Engineer: The target is a phage protein, possibly a single domain of one. The site mixes two chemistries. One helix shows acidic D61, E67 and E71 beside V64, Q65 and Q68, while nearby loops offer I77, P78, G79 and F98, with another acid at D99. How does a small binder satisfy the charges and cover the greasy parts at once? Here are the sequences.
Target: MADQKFIDIKVIQGGWNVDAGQQPEQASDLYSIAQDVKHRIMESGLARRLLAERNPTLRADVLVQIEQAAEQDERIIPGSVYANETKIGTVELTAKAFDFSDSIDIEVNQ
Starting binder: NEKLKKELKELNELIASMEEELMKMSDEYKKEINEAIKKGESLVPVKNKHHKKVREPAEEYFEAKSEKRKLEKKLQ

Folding the sequences together gives this model.
């Protein structure tokens, strides 16, 4: 309930220093992609699995699965997804989407 | 306008081919991940191999899409 609003979606300057200020319409599209990717990861149960996994090697493998799940969205450029655990139970993803020069920054909490 | 329309048509065909190639690479990646899981192997090497393999094709696709936008502006 209290943590449901923490979708931390940030338009990151990508590629060749593209100015996000000239992309209000594109920022809405990127937000939609990021929200869909977040929902896919949340529904997959991978973030929960990460919380339950204590073996560092297996935790790294869960992060790989999170990255692969995000790449399943056709709008995401293959090979552009990186997932990092920034604190226990919190994963930050960065990705690039086709047709957009800005990067996406997604925070997934459980 | 006819030169630009022909260039745009050829570029669209190239982009479609690049999309198919990228989708094939993503499908192969998914299969390799699943196989490594079944074997109990580490997934990080599989991801690293995929990222190295896909980087250049993905960059070429991005450049082609950028060129398409430039041609579309010229046709306006």
């Amino acid at each position: 309930m209290a943590d449901q609003k923490f979708i931390d979606i940030k338009v990151i300057q990508g590629g060749w220093n593209v100015d996000a200020g000239q992309q209000p319409e594109q920022a809405s599209d990127l937000y939609s992609i990021a929200q869909d990717v977040k929902h896919r990861i949340m529904e997959s149960g991978l973030a929960r699995r990460l919380l339950a996994e204590r073996n560092p090697t297996l935790r790294a493998d869960v992060l790989v699965q999170i990255e692969q799940a995000a790449e399943q969205d056709e709008r995401i450029i293959p090979g552009s997804v990186y997932a990092n655990e920034t604190k226990i139970g919190t994963v930050e993803l960065t990705a690039k989407a086709f047709d957009f020069s800005d990067s996406i920054d997604i925070e997934v909490n459980q | 306008n006819e030169k630009l329309k022909k260039e745009l048509k050829e570029l669209n065909e190239l982009i479609a081919s690049m999309e198919e190639e990228l989708m094939k690479m993503s499908d192969e990646y998914k299969k390799e991940i699943n196989e490594a899981i079944k074997k109990g192997e580490s997934l990080v090497p599989v991801k690293n191999k995929h990222h190295k393999k896909v980087r250049e094709p993905a960059e070429e696709y991005f450049e082609a899409k950028s060129e398409k936008r430039k041609l579309e502006k010229k046709l306006q």

Analyst: The binder is a 76-residue minibinder that places two helices on that site. In the starting model, binder L43 opens the second helix against target D61, V64 and Q65, K47 pairs with E67, and K65 pairs with D99. L22, V54 and Y61 cover P78 and F98. Every structure, contact and binding effect we discuss is computed, not measured, and whether any design really binds is unknown.

Engineer: The first design carries L43F and H50R. L43 has a backbone hydrogen bond to target D61 and sits against D61, V64 and Q65. H50 touches and hydrogen-bonds E71. What happens?

Analyst: A large predicted loss, so the starting binder remains the current lead. The model settles on no trustworthy placement for F43 or R50, so there are no new contacts to read. Phenylalanine's bulkier ring may fit poorly where leucine sat, but the pair can't be separated.

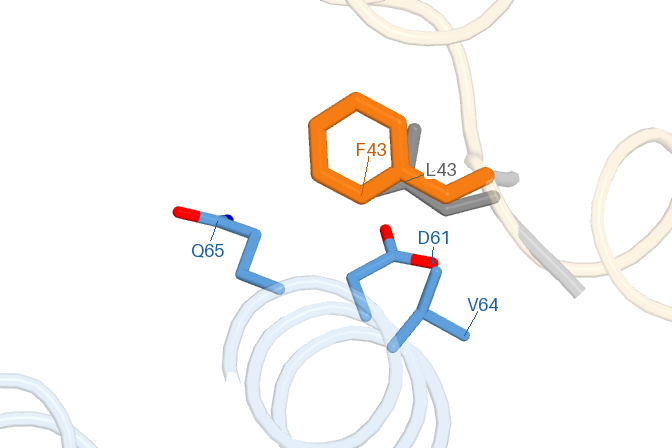
Close-up of L43F beside target D61, V64 and Q65, with the old side chain gray, the new one orange and the target's residues blue. Here and below, any dashes link polar atoms that lie close in one sampled model; the description keeps to bonds found in a majority of the models.

Engineer: Next, I37V and S42F. In the lead, I37 only grazes target Q65, near the end of helix 1, and S42 in the connecting loop only grazes D61. Does either matter?

Analyst: The pair is predicted to bind worse, and the lead stands. Again the binder's placement is uncertain. An aromatic ring beside acidic D61 gains no charge partner, which may be part of it, but the contacts can't confirm that.

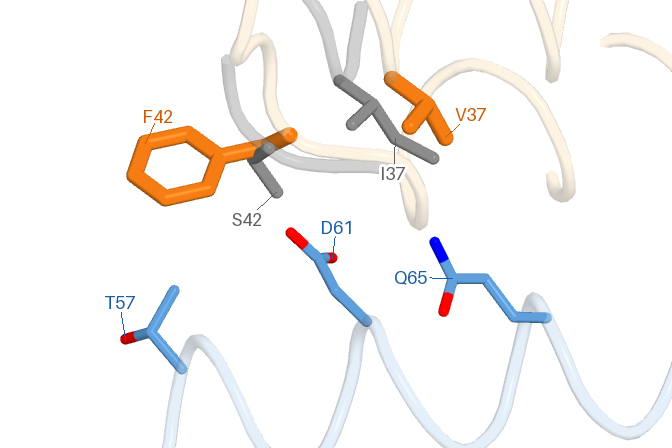
Close-up of S42F and I37V, with target T57, D61 and Q65.

Engineer: Now K65I with R69Q, late in helix 2. K65 forms a salt bridge with target D99, and R69 lies at the edge of the same residue.

Analyst: This one is computed to be unfavorable, and it isn't carried forward. I65 now rests against D99, F100 and S101, Q69 hydrogen-bonds S101, and M23 reaches F98. Meanwhile L22 loses P78, Y29 loses E71 and K30 loses Q68. Those losses on the first helix may outweigh the local gains.

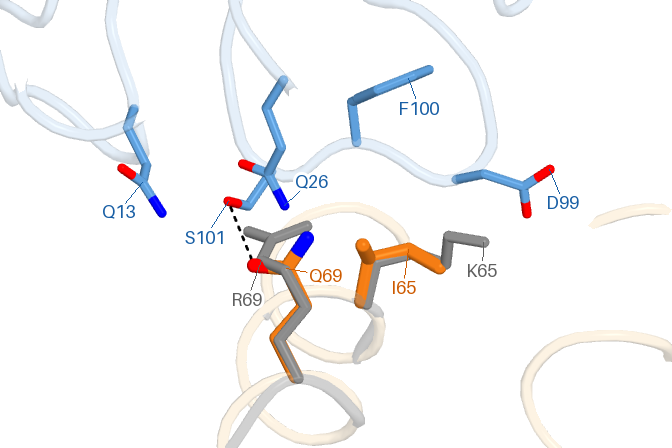
Close-up of K65I and R69Q near target D99, F100 and S101, with the old binder laid onto the new pose.

Engineer: A design with four substitutions: L22M, L43Y, H51Q and Y61V. L22 covers target P78 and F98, L43 holds its place by D61, V64 and Q65, H51 touches G79 and Y82, and Y61 lies on F98.

Analyst: Binding is predicted to drop sharply, and the lead is unchanged. None of the four new residues has a reliable modelled position. Y61V alone removes an aromatic ring facing F98, a plausible cost, though any of the four could be responsible.

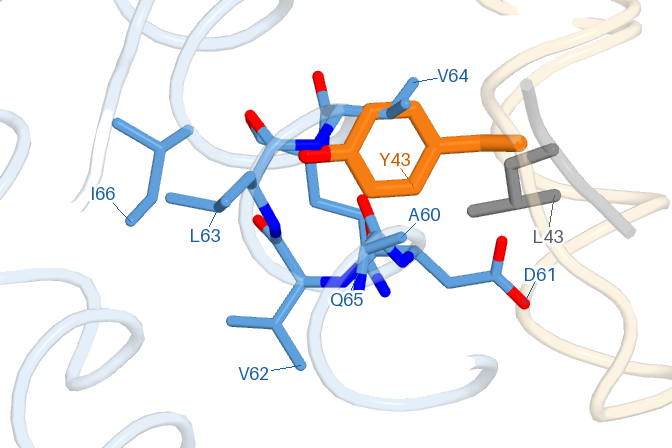
Close-up of L43Y near target D61, V64 and Q65, with the variant laid onto the earlier design's pose.

Engineer: K47R and V54F, both in helix 2. K47 lies along target V64 and has a salt bridge with E67. V54 touches P78.

Analyst: A large predicted gain, and this design becomes the current lead. R47 keeps the E67 salt bridge and V64 and adds Y82, while F54 covers G79 as well as P78. M23 also reaches F98, and Y29 hydrogen-bonds Q68. Some contacts from Y29, K30 and H50 are lost. Larger side chains that cover more surface without giving up the positive charge probably help, but the two substitutions share the credit.

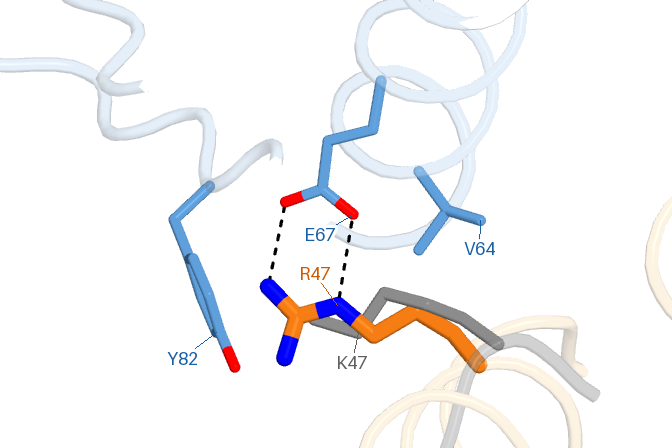
Close-up of K47R, with target V64, E67 and Y82.

Engineer: With R47 and F54 in place, consider S42G and L43I. S42 still has little contact with D61, and L43 has the same contacts as before.

Analyst: The design is predicted to bind far worse, so the lead holds. Yet I43 keeps the backbone hydrogen bond to D61 and its contact with V64, losing only Q65, and G42 still grazes D61. Contacts this similar don't account for so large a drop.

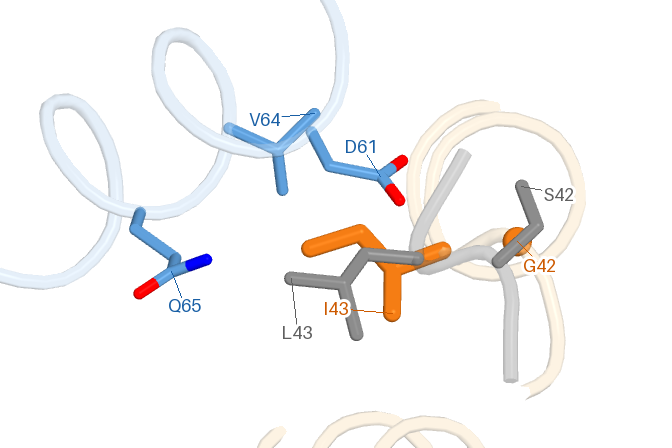
Close-up of L43I and S42G, with target D61, V64 and Q65.

Engineer: E19Y, Y29S, R47H and H51V come together. E19 touches target F98 but sits near D99, a like charge. Y29 contacts and hydrogen-bonds Q68, R47 pairs with E67, and H51 touches G79 and Y82.

Analyst: A predicted loss, and the lead stays put. Y19 does gain a hydrogen bond to the backbone of E74 and keeps F98. But S29 retains only its hydrogen bond, H47 replaces the salt bridge with a hydrogen bond to E67, and V51 scarcely meets G79 and Y82. Smaller side chains at 29 and 51 probably leave surface uncovered.

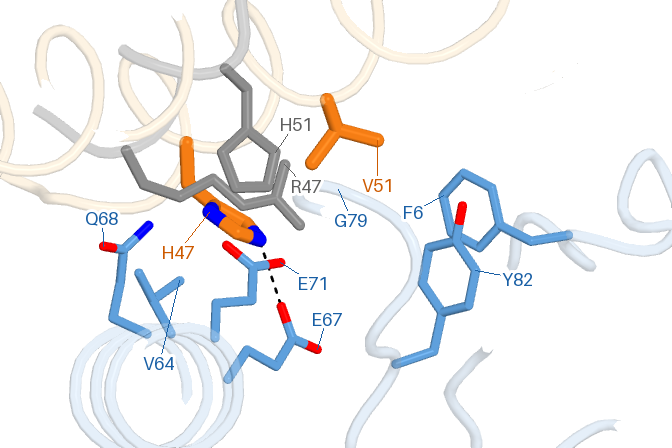
Close-up of R47H and H51V, with target V64, E67, G79 and Y82.

Engineer: What about R47W with F54Y? R47 has V64, Y82 and the salt bridge with E67; F54 lies on P78 and G79.

Analyst: Computed to be strongly unfavorable; the lead is kept. W47 still covers V64 and Y82 and hydrogen-bonds E67, but Y54 has no lasting contact with the target. Tryptophan has the size but not the positive charge that suits E67, a likely part of the cost.

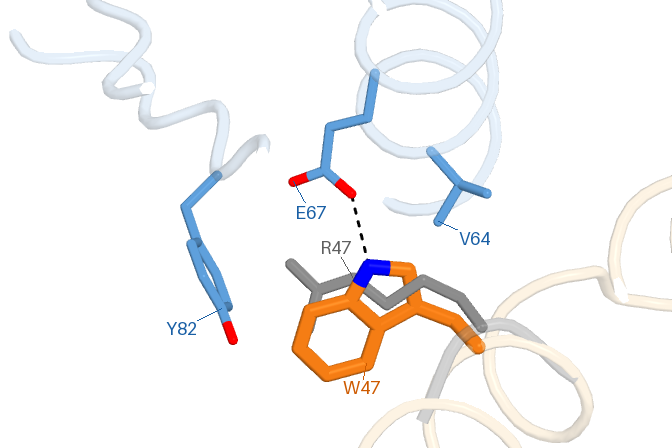
Close-up of R47W, with target V64, E67 and Y82.

Engineer: E41D and L43M are both conservative. E41, in the loop, is only marginally near target D61, and L43 is as before.

Analyst: Even so, the pair is predicted to bind worse and is dropped. M43 keeps every contact L43 had, and S42 even gains a hydrogen bond to D61, while D41 loses touch with the target. The contacts don't explain the result.

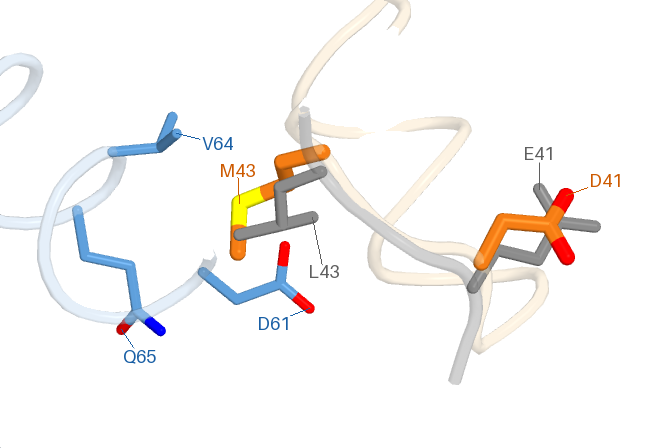
Close-up of L43M and E41D, with target D61, V64 and Q65.

Engineer: M23R and R69E move charge around. M23 lies on target P78 and F98 in the lead, while R69 has no steady contact.

Analyst: A predicted gain, and the lead now carries both. The R23 side chain hydrogen-bonds the backbone of E74 and still covers F98, though P78 is given up. E69 makes no steady contact. The added polar contact may be what helps, but the design doesn't isolate M23R from R69E.

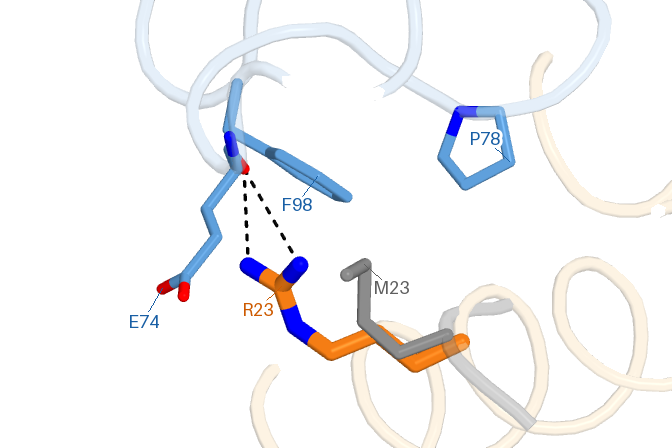
Close-up of M23R, with target E74, P78 and F98.

Engineer: From that lead, L43R and F54H. L43 is at D61, V64 and Q65, and F54 at P78 and G79.

Analyst: It is predicted to bind worse, so the lead remains. H54 keeps both of its neighbors, but R43 has no steady contact. Losing leucine's greasy contact with V64 is a reasonable suspect, even with acidic D61 nearby to attract an arginine.

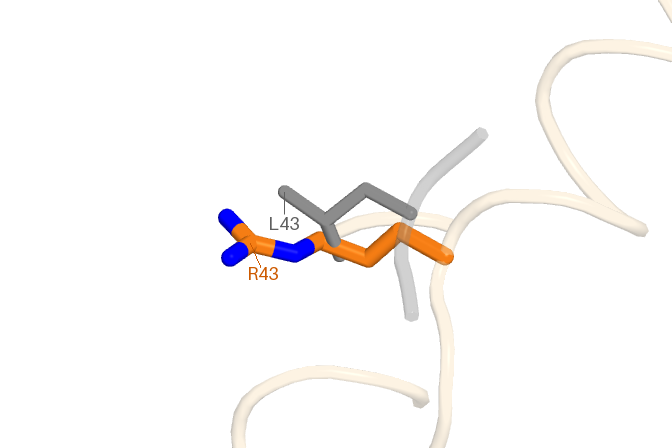
Close-up of L43R, with the old binder laid onto the new pose and no target residue close enough to be drawn.

Engineer: L22I and R55H? L22 lies against target F98, and R55 touches nothing steadily.

Analyst: No real change is predicted, and the lead isn't replaced. I22 touches P78 as well as F98, H55 remains without contact, and the Y61 side chain shifts its hydrogen bond from the backbone of D99 to that of F98. Leucine and isoleucine are similar in size and greasiness, which fits a tie.

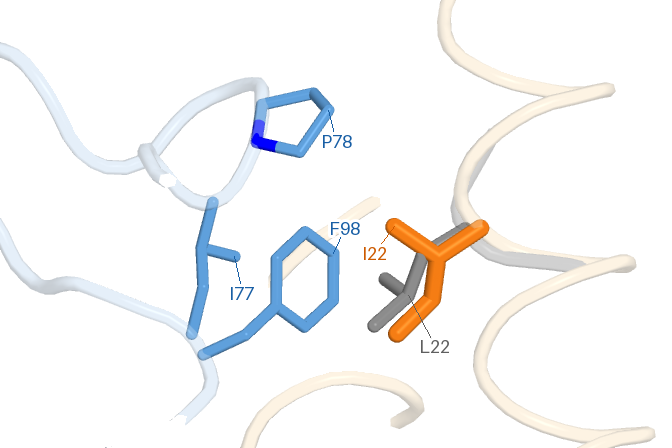
Close-up of L22I, with target I77, P78 and F98.

Engineer: Four at once in helix 2: R47N, F54N, Y61L and F62K. R47 pairs with E67, and F54 covers P78 and G79. Y61 touches I77 and F98 and hydrogen-bonds the backbone of D99, while F62 lies on I77, K96 and S101.

Analyst: A large predicted loss; the lead is untouched. N47 has only a hydrogen bond to E67, L61 keeps F98 alone, and K62 keeps I77 and bonds the backbone of F100. N54 holds its contacts, and H50 and H51 gain hydrogen bonds, but R23 loses E74. Replacing three aromatic rings and a charge with smaller or more polar groups probably weakens the greasy contact.

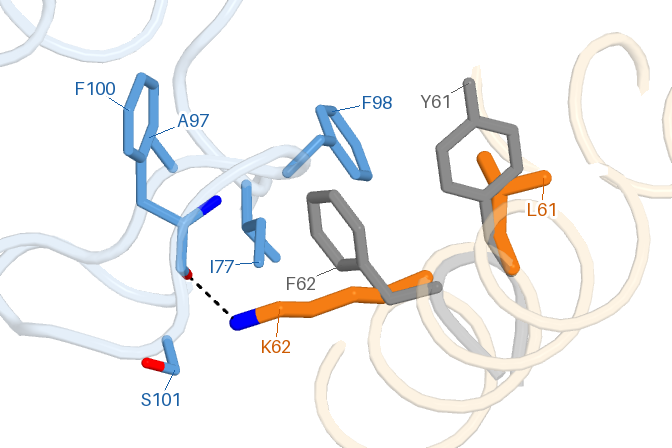
Close-up of F62K and Y61L near target I77, F98, F100 and S101, with the old binder laid onto the new pose.

Engineer: S26G, A58I, K65I and E72I. S26 touches target P78, A58 only brushes I77, K65 has its salt bridge with D99, and E72 is free of the target.

Analyst: This set is predicted to bind better and becomes the current lead. I58 now covers I77 and S80, and I65 rests on S101 in place of the salt bridge. G26 hardly meets P78, I72 has no contact, and Y29 keeps only its hydrogen bond to Q68. The larger greasy side chain at 58 is a likely contributor, but the four aren't separated. K65I also belonged to a losing pair earlier.

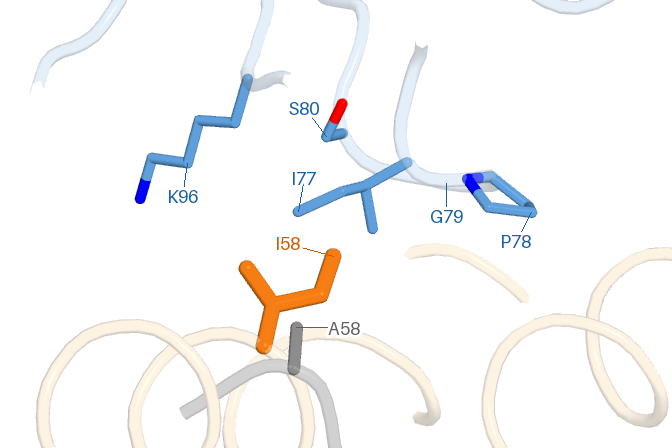
Close-up of A58I, with target I77, P78, G79 and S80.

Engineer: Now F54T with I65K, which restores the lysine. F54 covers P78 and G79, and I65 touches S101.

Analyst: The prediction is about level, so the lead stays. T54 keeps only G79, while K65 regains the salt bridge with D99. H50 picks up E71 and P78, and Y29 trades its Q68 hydrogen bond for contact with E71. Less greasy cover and a restored charge pair may roughly cancel.

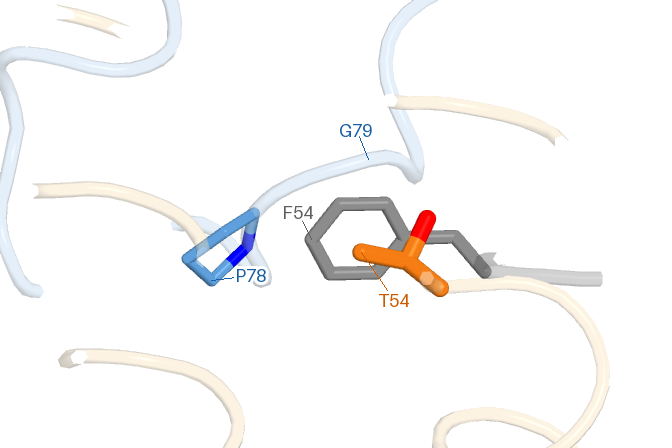
Close-up of F54T, with target P78 and G79.

Engineer: And I33L with F62L? I33 touches Q68, and F62 covers I77, K96 and S101.

Analyst: Again there is no meaningful predicted difference, and the lead is retained. L33 adds V64 to Q68, L62 keeps only K96, and Y29 loses its hydrogen bond to Q68. Both new residues are still greasy, which may be why so little changes.

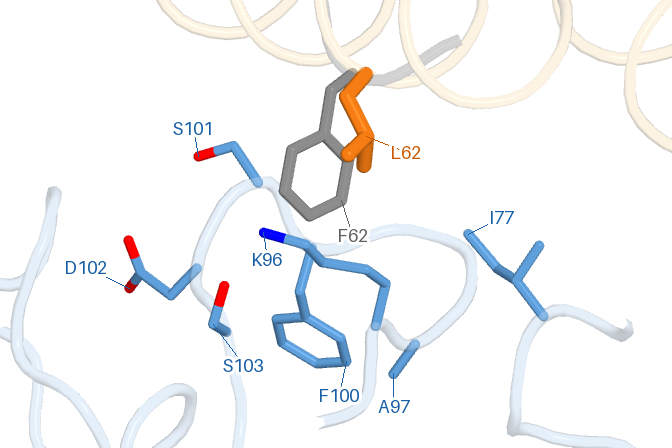
Close-up of F62L, with target I77, K96, F100 and S101.

Engineer: So which design is the best overall?

Analyst: The one that brought in S26G, A58I, K65I and E72I, on top of K47R, V54F, M23R and R69E. It is predicted to bind far better than the starting binder. In its final model, E69 also hydrogen-bonds target S101.
Final binder: NEKLKKELKELNELIASMEEELRKMGDEYKKEINEAIKKGESLVPVRNKHHKKFREPIEEYFEAISEKEKLIKKLQ

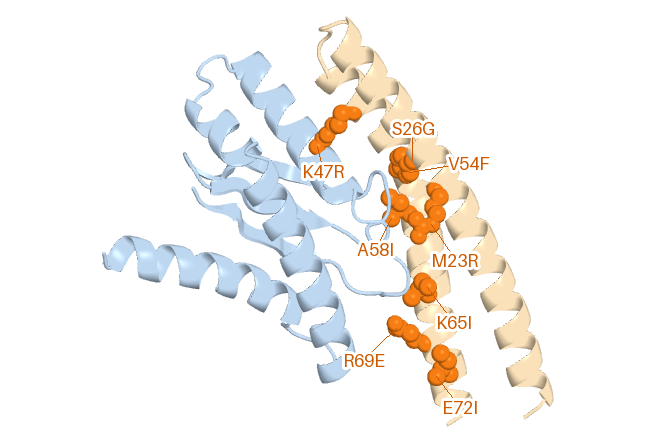
The whole final complex, target pale blue and binder pale orange, with the side chains that differ from the start as orange spheres.

Engineer: What does this target want from a binder?

Analyst: The predictions favor leucine at 43, against D61, V64 and Q65. Phenylalanine, tyrosine, isoleucine, methionine and arginine all appear in losing designs, though always with other substitutions. At 47 they favor a long, positively charged side chain facing E67, with arginine in the lead; histidine, tryptophan and asparagine each appear in losing sets.

Around P78, F98 and I77, greasy cover is favored: leucine or isoleucine at 22, isoleucine at 58, tyrosine at 61, and phenylalanine or leucine at 62. Phenylalanine at 54 arrives with a large gain, but threonine there ties when lysine returns at 65, so it isn't strictly required. Arginine at 23 looks useful for reaching the backbone of E74 while covering F98.

Position 65 is unsettled, since lysine facing D99 and isoleucine on S101 can both serve, depending on the rest of the design. What to avoid, on these predictions, is disturbing L43, giving up the positive charge at 47, or stripping several aromatic rings from helix 2 at once. Because substitutions came in groups, these are leanings to test one at a time.